How does a binder cover exposed hydrocarbon without stranding the polar groups beside it? That is the problem posed by this site on [ribosomal protein bS18]-alanine N-acetyltransferase from a Marinimicrobia bacterium, where nonpolar helix and strand surfaces lie among amides and charges. The binder is a nanobody, whose binding loops are called CDRs. All structures and binding effects here come from computation, not measurement.

Target sequence: MIIDGNKKYLNDIIIIEKKIYPQPWSKNHFENDLKHPAGYNKLFIIDDKCVAYLFGYSIKDEFHLNNLSVCKKYQKQGIATLLLNDVIQYSNNSNLSKILLEVRCDNYAAINLYEKFKFEKYSIRKDYYKKGKDAFLYTKSIK

Starting nanobody: EVQLVESGGGLVQAGGSLRLSCVASGIGSSLNSMAWYRQPPGNERDWVATILGERPFYADSVKGRFTVSRDNAKNTLYLQMNSLEPEDTATYYCWDILENIWGQGTLVTVSS

This is the structural model for those sequences.
């Protein structure tokens, strides 16, 4: 079930974040994003546990997708797709012109998902995550 | 390529029932991660139900009235809709989440 982001599930989010990413967001980062007045943060809940989350915000006519994560147990079941479809629908309904994101160059599963949704790579930031680990910058036009 | 075809829509009186079917065909179709959405006239598509493996999820507006299920032998996803209300009037779509393929929709009209 998709719900709005809230602090009740913050510990679940932190556990997932630390297991997935070599450079996880801090607790303080998540707390600040939950408070962001332009924030759009969604959680996927199974049996009163957060198993996936999406964090982003809108600025002007752009949506910035900052974090889309699914705990390993529930990966490859379409949960990331459900969350991505939700934000695309939100962006259409809010008359945003595009969605922007950054992804590790070696995150092939996420890259495949974004390209299936017609996101296009438009730039590369070399060594963004660490030396030799570039960020690919993707955008999707909303119409 | 996966194709989805919905059927079973029609005109029904309030309080009535309908069962929608979504027949999947083509290579790669598994029905393991599927959803139902609906689009009321002049409105956006709204989420109705999702099934992930054996686990169903429902929108609050349909919980207790609608049931999602599948028959793997027939390669068919079902939406059993009971206690229908005029607000349930919409075109209903099935969605293969992993393949990101939508059906063409089936119209349900609920009259008072």
């Amino acid at each position: 079930m998709i719900i709005d982001g809230n602090k009740k599930y913050l510990n679940d989010i932190i556990i997932i974040e630390k297991k997935i990413y070599p450079q996880p967001w801090s607790k303080n980062h998540f707390e600040n994003d939950l408070k962001h007045p332009a924030g759009y943060n969604k959680l996927f809940i199974i049996d009163d546990k957060c198993v996936a989350y999406l964090f982003g915000y809108s600025i002007k006519d752009e949506f910035h997708l900052n974090n889309l994560s699914v705990c390993k147990k529930y990966q490859k079941q379409g949960i990331a797709t459900l969350l991505l479809n939700d934000v695309i629908q939100y962006s259409n309904n809010s008359n945003l012109s595009k969605i922007l994101l950054e992804v590790r160059c070696d995150n092939y599963a996420a890259i495949n998902l974004y390209e299936k949704f017609k996101f296009e790579k438009y730039s590369i930031r070399k060594d963004y995550y660490k030396k030799g680990k570039d960020a690919f910058l993707y955008t999707k036009s909303i119409k | 390529e996966v194709q989805l075809v919905e059927s079973g829509g029609g005109l029904v009186q309030a309080g009535g029932s309908l069962r929608l079917s979504c027949v999947a065909s083509g290579i790669g179709s598994s029905l393991n991660s599927m959803a139902w959405y609906r689009q009321p006239p002049g409105n956006e598509r709204d989420w109705v139900a999702t099934i992930l493996g054996e686990r169903p999820f429902y929108a609050d507006s349909v919980k207790g009235r609608f049931t999602v299920s599948r028959d793997n032998a027939k390669n068919t996803l079902y939406l059993q809709m009971n206690s229908l209300e005029p607000e349930d009037t919409a075109t209903y779509y099935c969605w293969d989440i992993l393949e990101n393929i939508w059906g063409q929709g089936t119209l349900v009209t609920v009259s008072s």

Numbering is sequential along each chain, not by an antibody scheme. Every edit is to the binder and is compared with the baseline, the best design so far.

Problem: If we make S33T in CDR1 with G53K and R55K in CDR2, do we lose predicted affinity?

Solution: Yes, it falls. In the baseline, Ser33 hydrogen-bonds to the backbone of target Gln77, and Gly53 has no steady partner. Arg55 lies against target Ile46, forms a salt bridge with Asp47 and hydrogen-bonds to Tyr74. The variant has no reliable placement, and this trial cannot apportion blame.

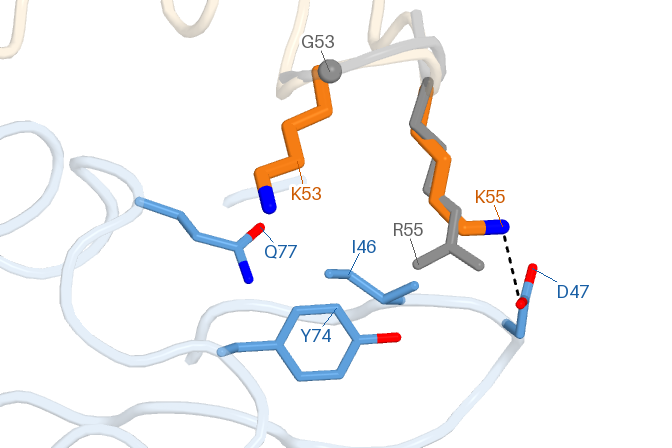
R55K and G53K near target Ile46, Asp47, Tyr74 and Gln77, with old side chains gray, new ones orange and target residues blue. In every panel, a dashed line is a polar contact in that particular model; the text follows the consensus of the predictions, so the two can differ.

Problem: How would R55F change the binder's modelled engagement with the target?

Solution: It leaves engagement about unchanged, so the baseline stays. Phenylalanine keeps the contact with target Ile46 but gives up both polar links, suggesting that charge is dispensable here. Elsewhere, binder Leu98 gains contact with target Gly78, and binder Arg45 loses its backbone hydrogen bond to target Gln89.

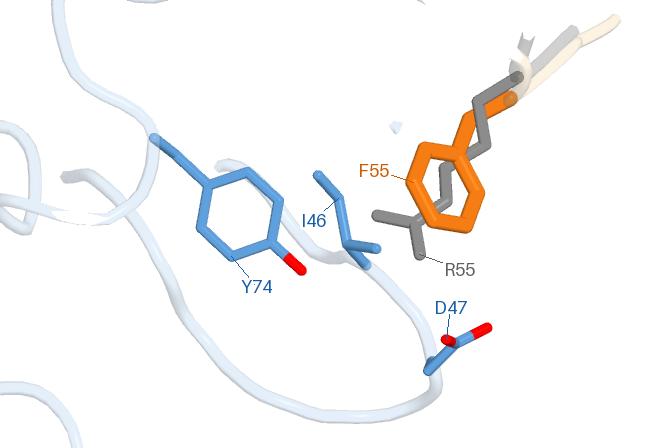
R55F beside target Ile46, Asp47 and Tyr74.

Problem: Does the R55K variant outperform the baseline in predicted binding?

Solution: No, it underperforms, and its position is uncertain. Lysine keeps the charge but lacks the flat face of arginine or phenylalanine, so covering target Ile46 may matter more than being positive.

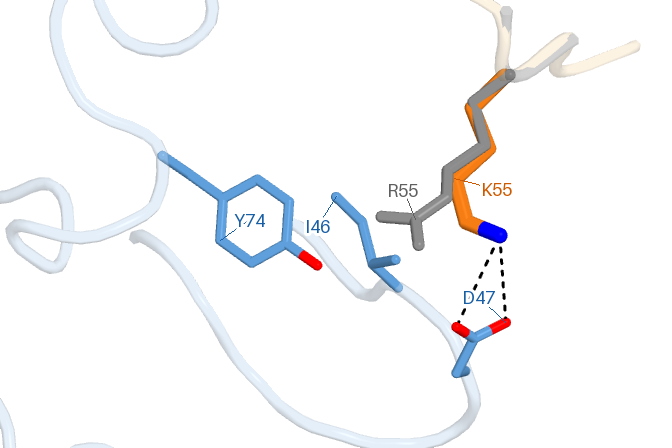
R55K with target Ile46, Asp47 and Tyr74.

Problem: Is the F57L variant, edited in CDR2, predicted to bind less well than the baseline?

Solution: No, about as well, and Phe57 stays. Its ring touches target Phe44 and Ile46 on the strand, whereas leucine reaches only Phe44. Binder Leu52 also loses touch with target Leu82. A smaller hydrophobe apparently suffices.

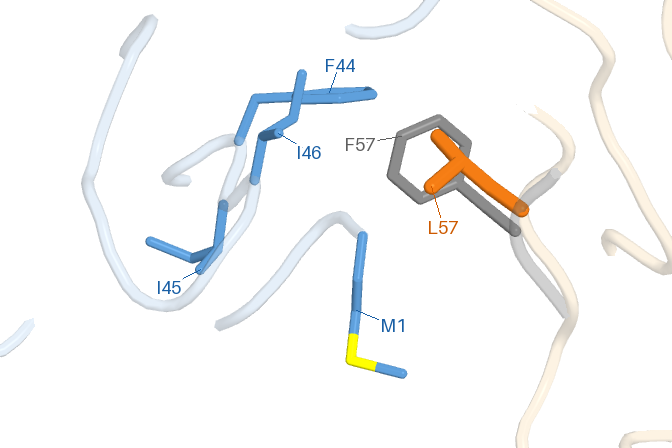
F57L near target Met1, Phe44, Ile45 and Ile46.

Problem: Which direction does computed binding move with G53R?

Solution: Upward, and this becomes the baseline. Where glycine offered no side chain, arginine rests against Gln77 in a target loop. The added contact plausibly explains the gain, even though framework Glu44 loses its hydrogen bond to target Asn93.

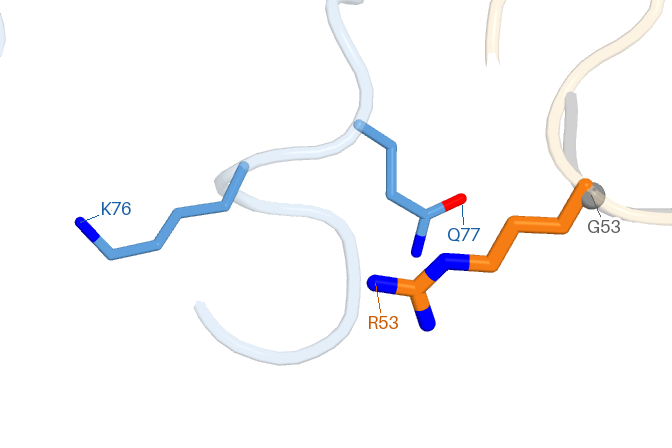
G53R beside target Lys76 and Gln77.

Problem: If we make S33T alone, do we lose predicted affinity?

Solution: Yes, it falls sharply, and no dependable pose remains. Threonine retains the hydroxyl that serine offers to the backbone of target Gln77, but its extra methyl may crowd this close approach or turn the hydroxyl away.

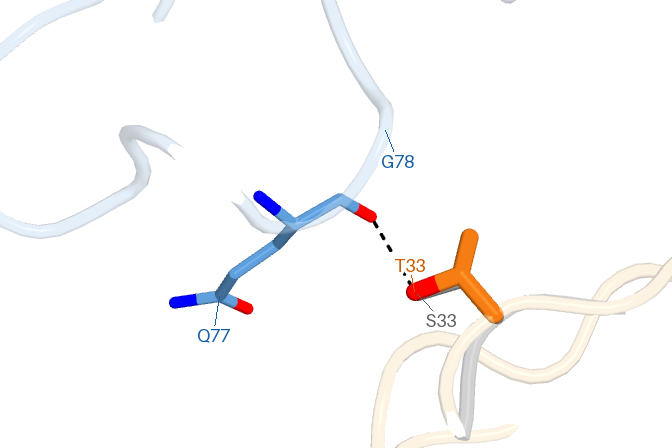
S33T with target Gln77 and Gly78.

Problem: How would R55A change modelled engagement?

Solution: It greatly weakens engagement, leaving the binder's placement unresolved. In this baseline, Arg55 covers target Ile46 and pairs with Asp47. Alanine is too short for either, and since uncharged phenylalanine was tolerated, lost coverage is the likelier cause.

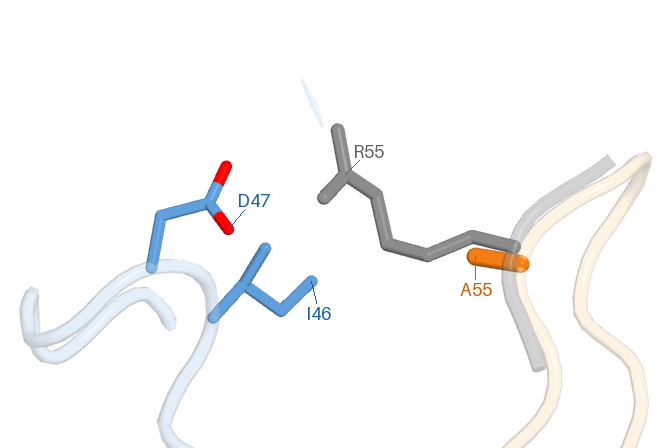
R55A near target Ile46 and Asp47.

Problem: Does the I97Q variant, edited in CDR3, outperform the baseline in predicted binding?

Solution: No, it underperforms badly and has no convincing pose. Ile97 nestles against target Gly78, Thr81 and Leu82 at the start of a helix. Glutamine would probably bury an amide there without adequate hydrogen-bond partners.

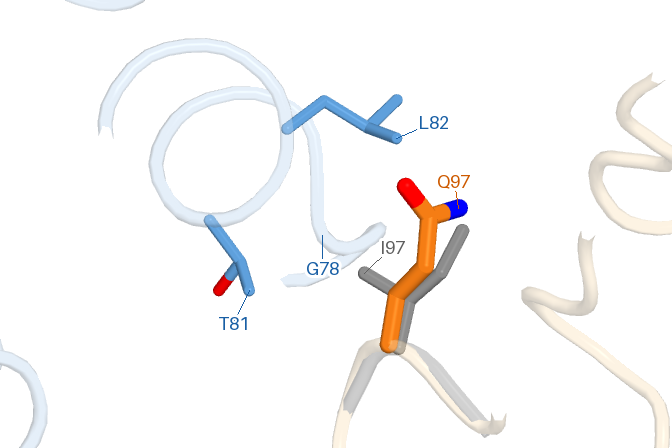
I97Q laid onto the earlier design's pose, with target Gly78, Thr81 and Leu82.

Problem: Is the F57S variant predicted to bind less well than the baseline?

Solution: Yes, less well, with an uncertain binding mode. Phe57 now covers target Met1 as well as Phe44 and Ile46. Unlike leucine, small polar serine presumably leaves this greasy patch bare.

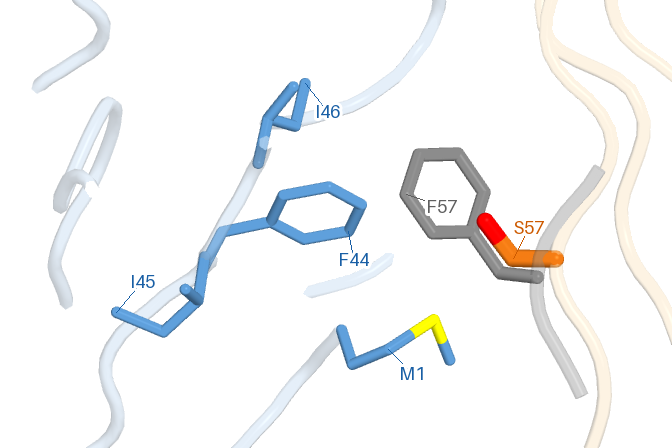
F57S beside target Met1, Phe44, Ile45 and Ile46.

Problem: Which direction does computed binding move with W95F in CDR3?

Solution: Steeply downward. Trp95 lies across Thr81, Leu82 and Asn85 of the target helix, while the variant finds no trustworthy arrangement. Phenylalanine is smaller and lacks the ring NH, so aromatic character alone seems insufficient.

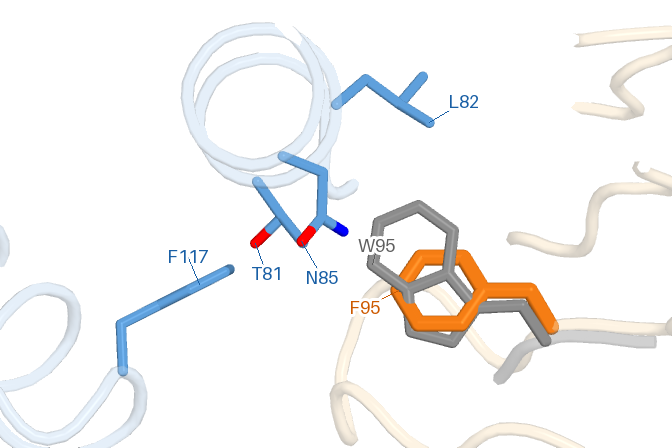
W95F with target Thr81, Leu82, Asn85 and Phe117.

Problem: If we make W95I, do we lose predicted affinity?

Solution: Yes, heavily, again without a reliable pose. Branched isoleucine offers neither a flat ring nor a polar group. Beside target Thr81 and Asn85, pure hydrocarbon may be a poor match.

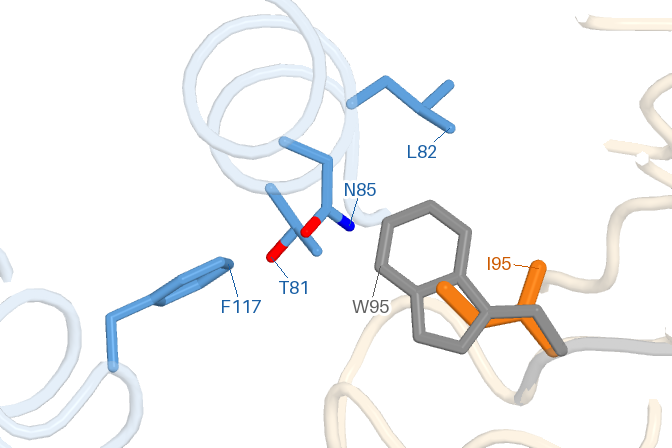
W95I near target Thr81, Leu82, Asn85 and Phe117.

Problem: How would R53A, F57Y and L98Q together change modelled engagement?

Solution: They weaken it severely, and the placement becomes doubtful. In the baseline, Arg53 and CDR3's Leu98 both lean on target Gln77, and the Leu98 backbone hydrogen-bonds to target Lys116. The edits alter both side chains and bring a hydroxyl to the nonpolar strand patch, so no single cause can be identified.

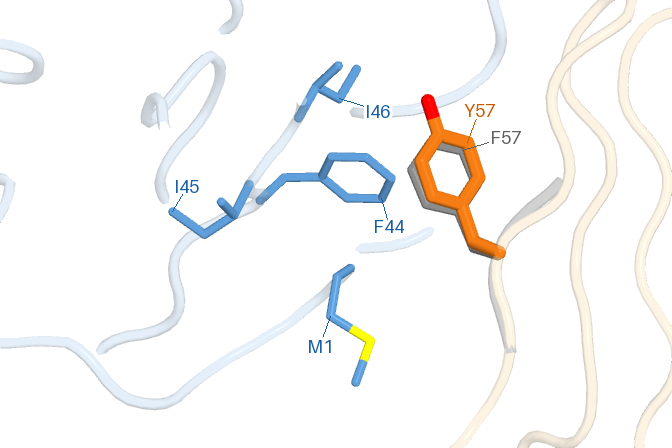
F57Y laid onto the earlier design's pose, with target Met1, Phe44, Ile45 and Ile46.

Problem: Does the variant with R53G, I97V and E99Q outperform the baseline in predicted binding?

Solution: No, they perform alike, and the baseline stays. Gly53 gives up target Gln77, and CDR3's Gln99 loses the faint contact glutamate made with target Lys116. Val97 keeps all of isoleucine's partners, while binder Thr50 gains target Leu82. Gains and losses may be cancelling.

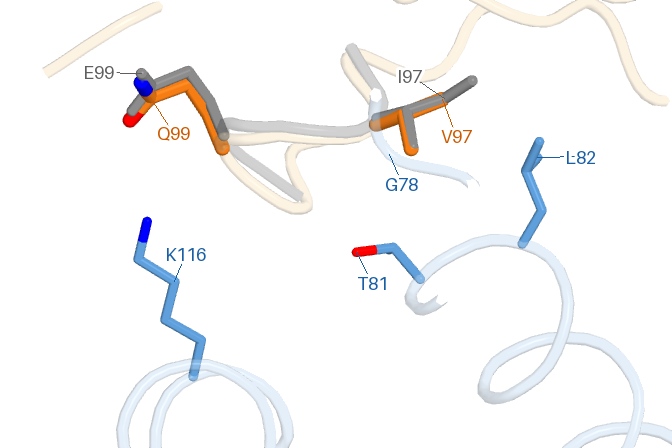
I97V and E99Q with target Gly78, Thr81, Leu82 and Lys116.

Problem: Is the N100I variant, edited in CDR3, predicted to bind less well than the baseline?

Solution: No, it binds better in the model and becomes the baseline. Asn100 touched only target Phe117, whereas isoleucine also reaches Thr81 and Lys116. A hydrophobe likely suits the aromatic ring and the lysine's hydrocarbon stem better than an amide does.

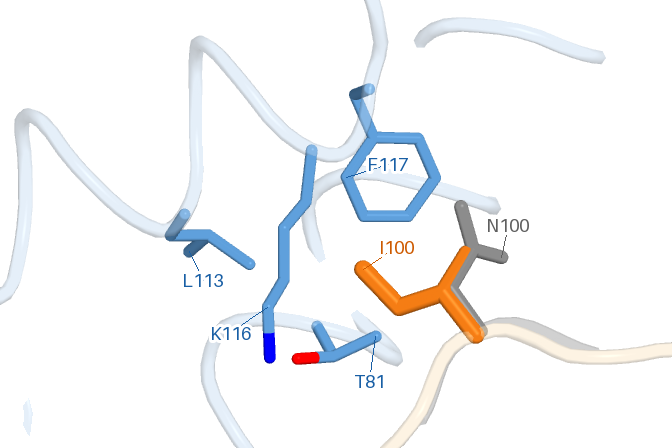
N100I near target Thr81, Leu113, Lys116 and Phe117.

Problem: Which direction does computed binding move with R55L, W95H and I97L?

Solution: Strongly upward, and all three are carried forward. His95 trades tryptophan's packing on target Thr81, Asn85 and Phe117 for a hydrogen bond to Asn85. Leu97 keeps isoleucine's contacts and adds a backbone hydrogen bond to target Thr81. Leu55 only grazes target Ile46, which arginine covered.

Binder Leu52, Phe57 and Ile100 lose contact with target Leu82, Met1 and Thr81, respectively. Better polar pairing along the helix may outweigh the lost packing, but no edit can be credited alone.

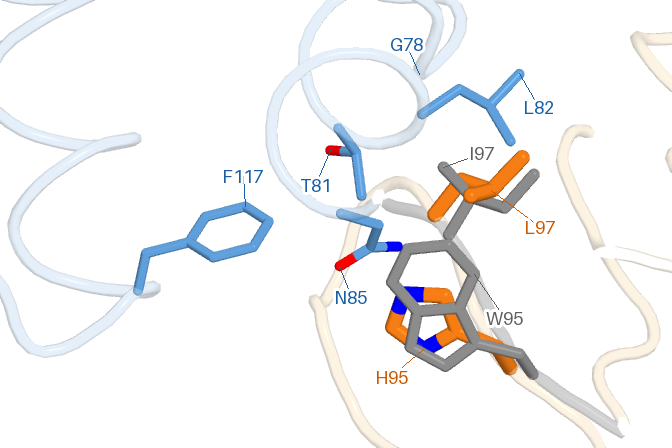
I97L and W95H with target Gly78, Thr81, Leu82, Asn85 and Phe117.

Problem: If we make F57L on this baseline, do we lose predicted affinity?

Solution: No, we gain it, and the edit is kept. Leu57 again holds target Phe44 and releases Ile46, but now binder Leu55 settles against Ile46. The two leucines appear to share the patch, which may be why a formerly neutral edit now helps.

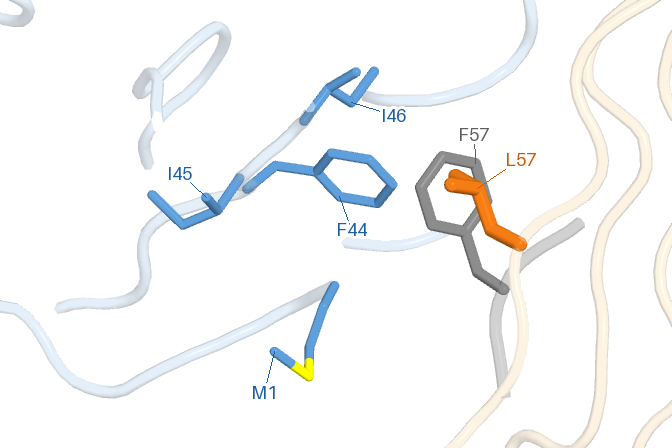
F57L beside target Met1, Phe44, Ile45 and Ile46.

Problem: How would L52Y, L55Y and E99D change modelled engagement?

Solution: They weaken it greatly, with no credible pose, so the baseline stays. Leu52 in CDR2 sits against target Phe44 and Ile79, Leu55 covers Ile46, and Glu99 now forms a salt bridge with target Lys116. The tyrosines may crowd the interface or aspartate may fall short, but these effects cannot be separated.

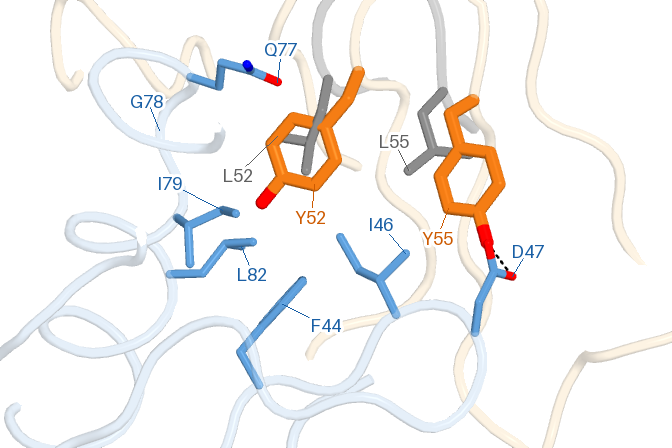
L52Y and L55Y near target Phe44, Ile46, Ile79 and Leu82.

The best design overall carries G53R, R55L, F57L, W95H, I97L and N100I. Its interface is modelled with confidence, and it is predicted to bind far better than the starting nanobody.

Final nanobody: EVQLVESGGGLVQAGGSLRLSCVASGIGSSLNSMAWYRQPPGNERDWVATILRELPLYADSVKGRFTVSRDNAKNTLYLQMNSLEPEDTATYYCHDLLEIIWGQGTLVTVSS

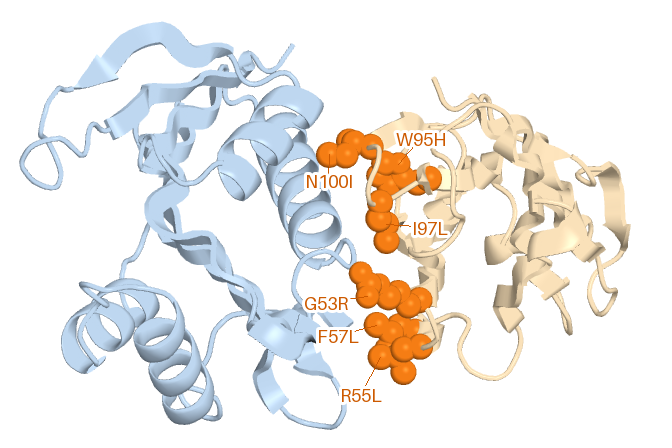
The final complex, with the target pale blue, the binder pale orange and side chains that differ from the start as orange spheres.

The predictions favor moderate hydrophobes on this target's nonpolar patches: binder Leu52, Leu55 and Leu57 over target Phe44, Ile46 and Ile79, Leu97 against Gly78, Thr81 and Leu82, and Ile100 against Lys116 and Phe117. Around target Gln77, they favor a small Ser33 bonding to the backbone, with Arg53 and Leu98 alongside. Polar partners complete the modelled interface, with binder His95 and framework Tyr37 bonding to target Asn85, and binder Glu99 pairing with target Lys116.

They disfavor threonine at binder position 33, lysine or alanine at 55, serine at 57, phenylalanine or isoleucine at 95, and glutamine at 97. Hydrocarbon is favored where it meets hydrocarbon, while position 95, facing the target's asparagine, appears to want a ring with a polar nitrogen.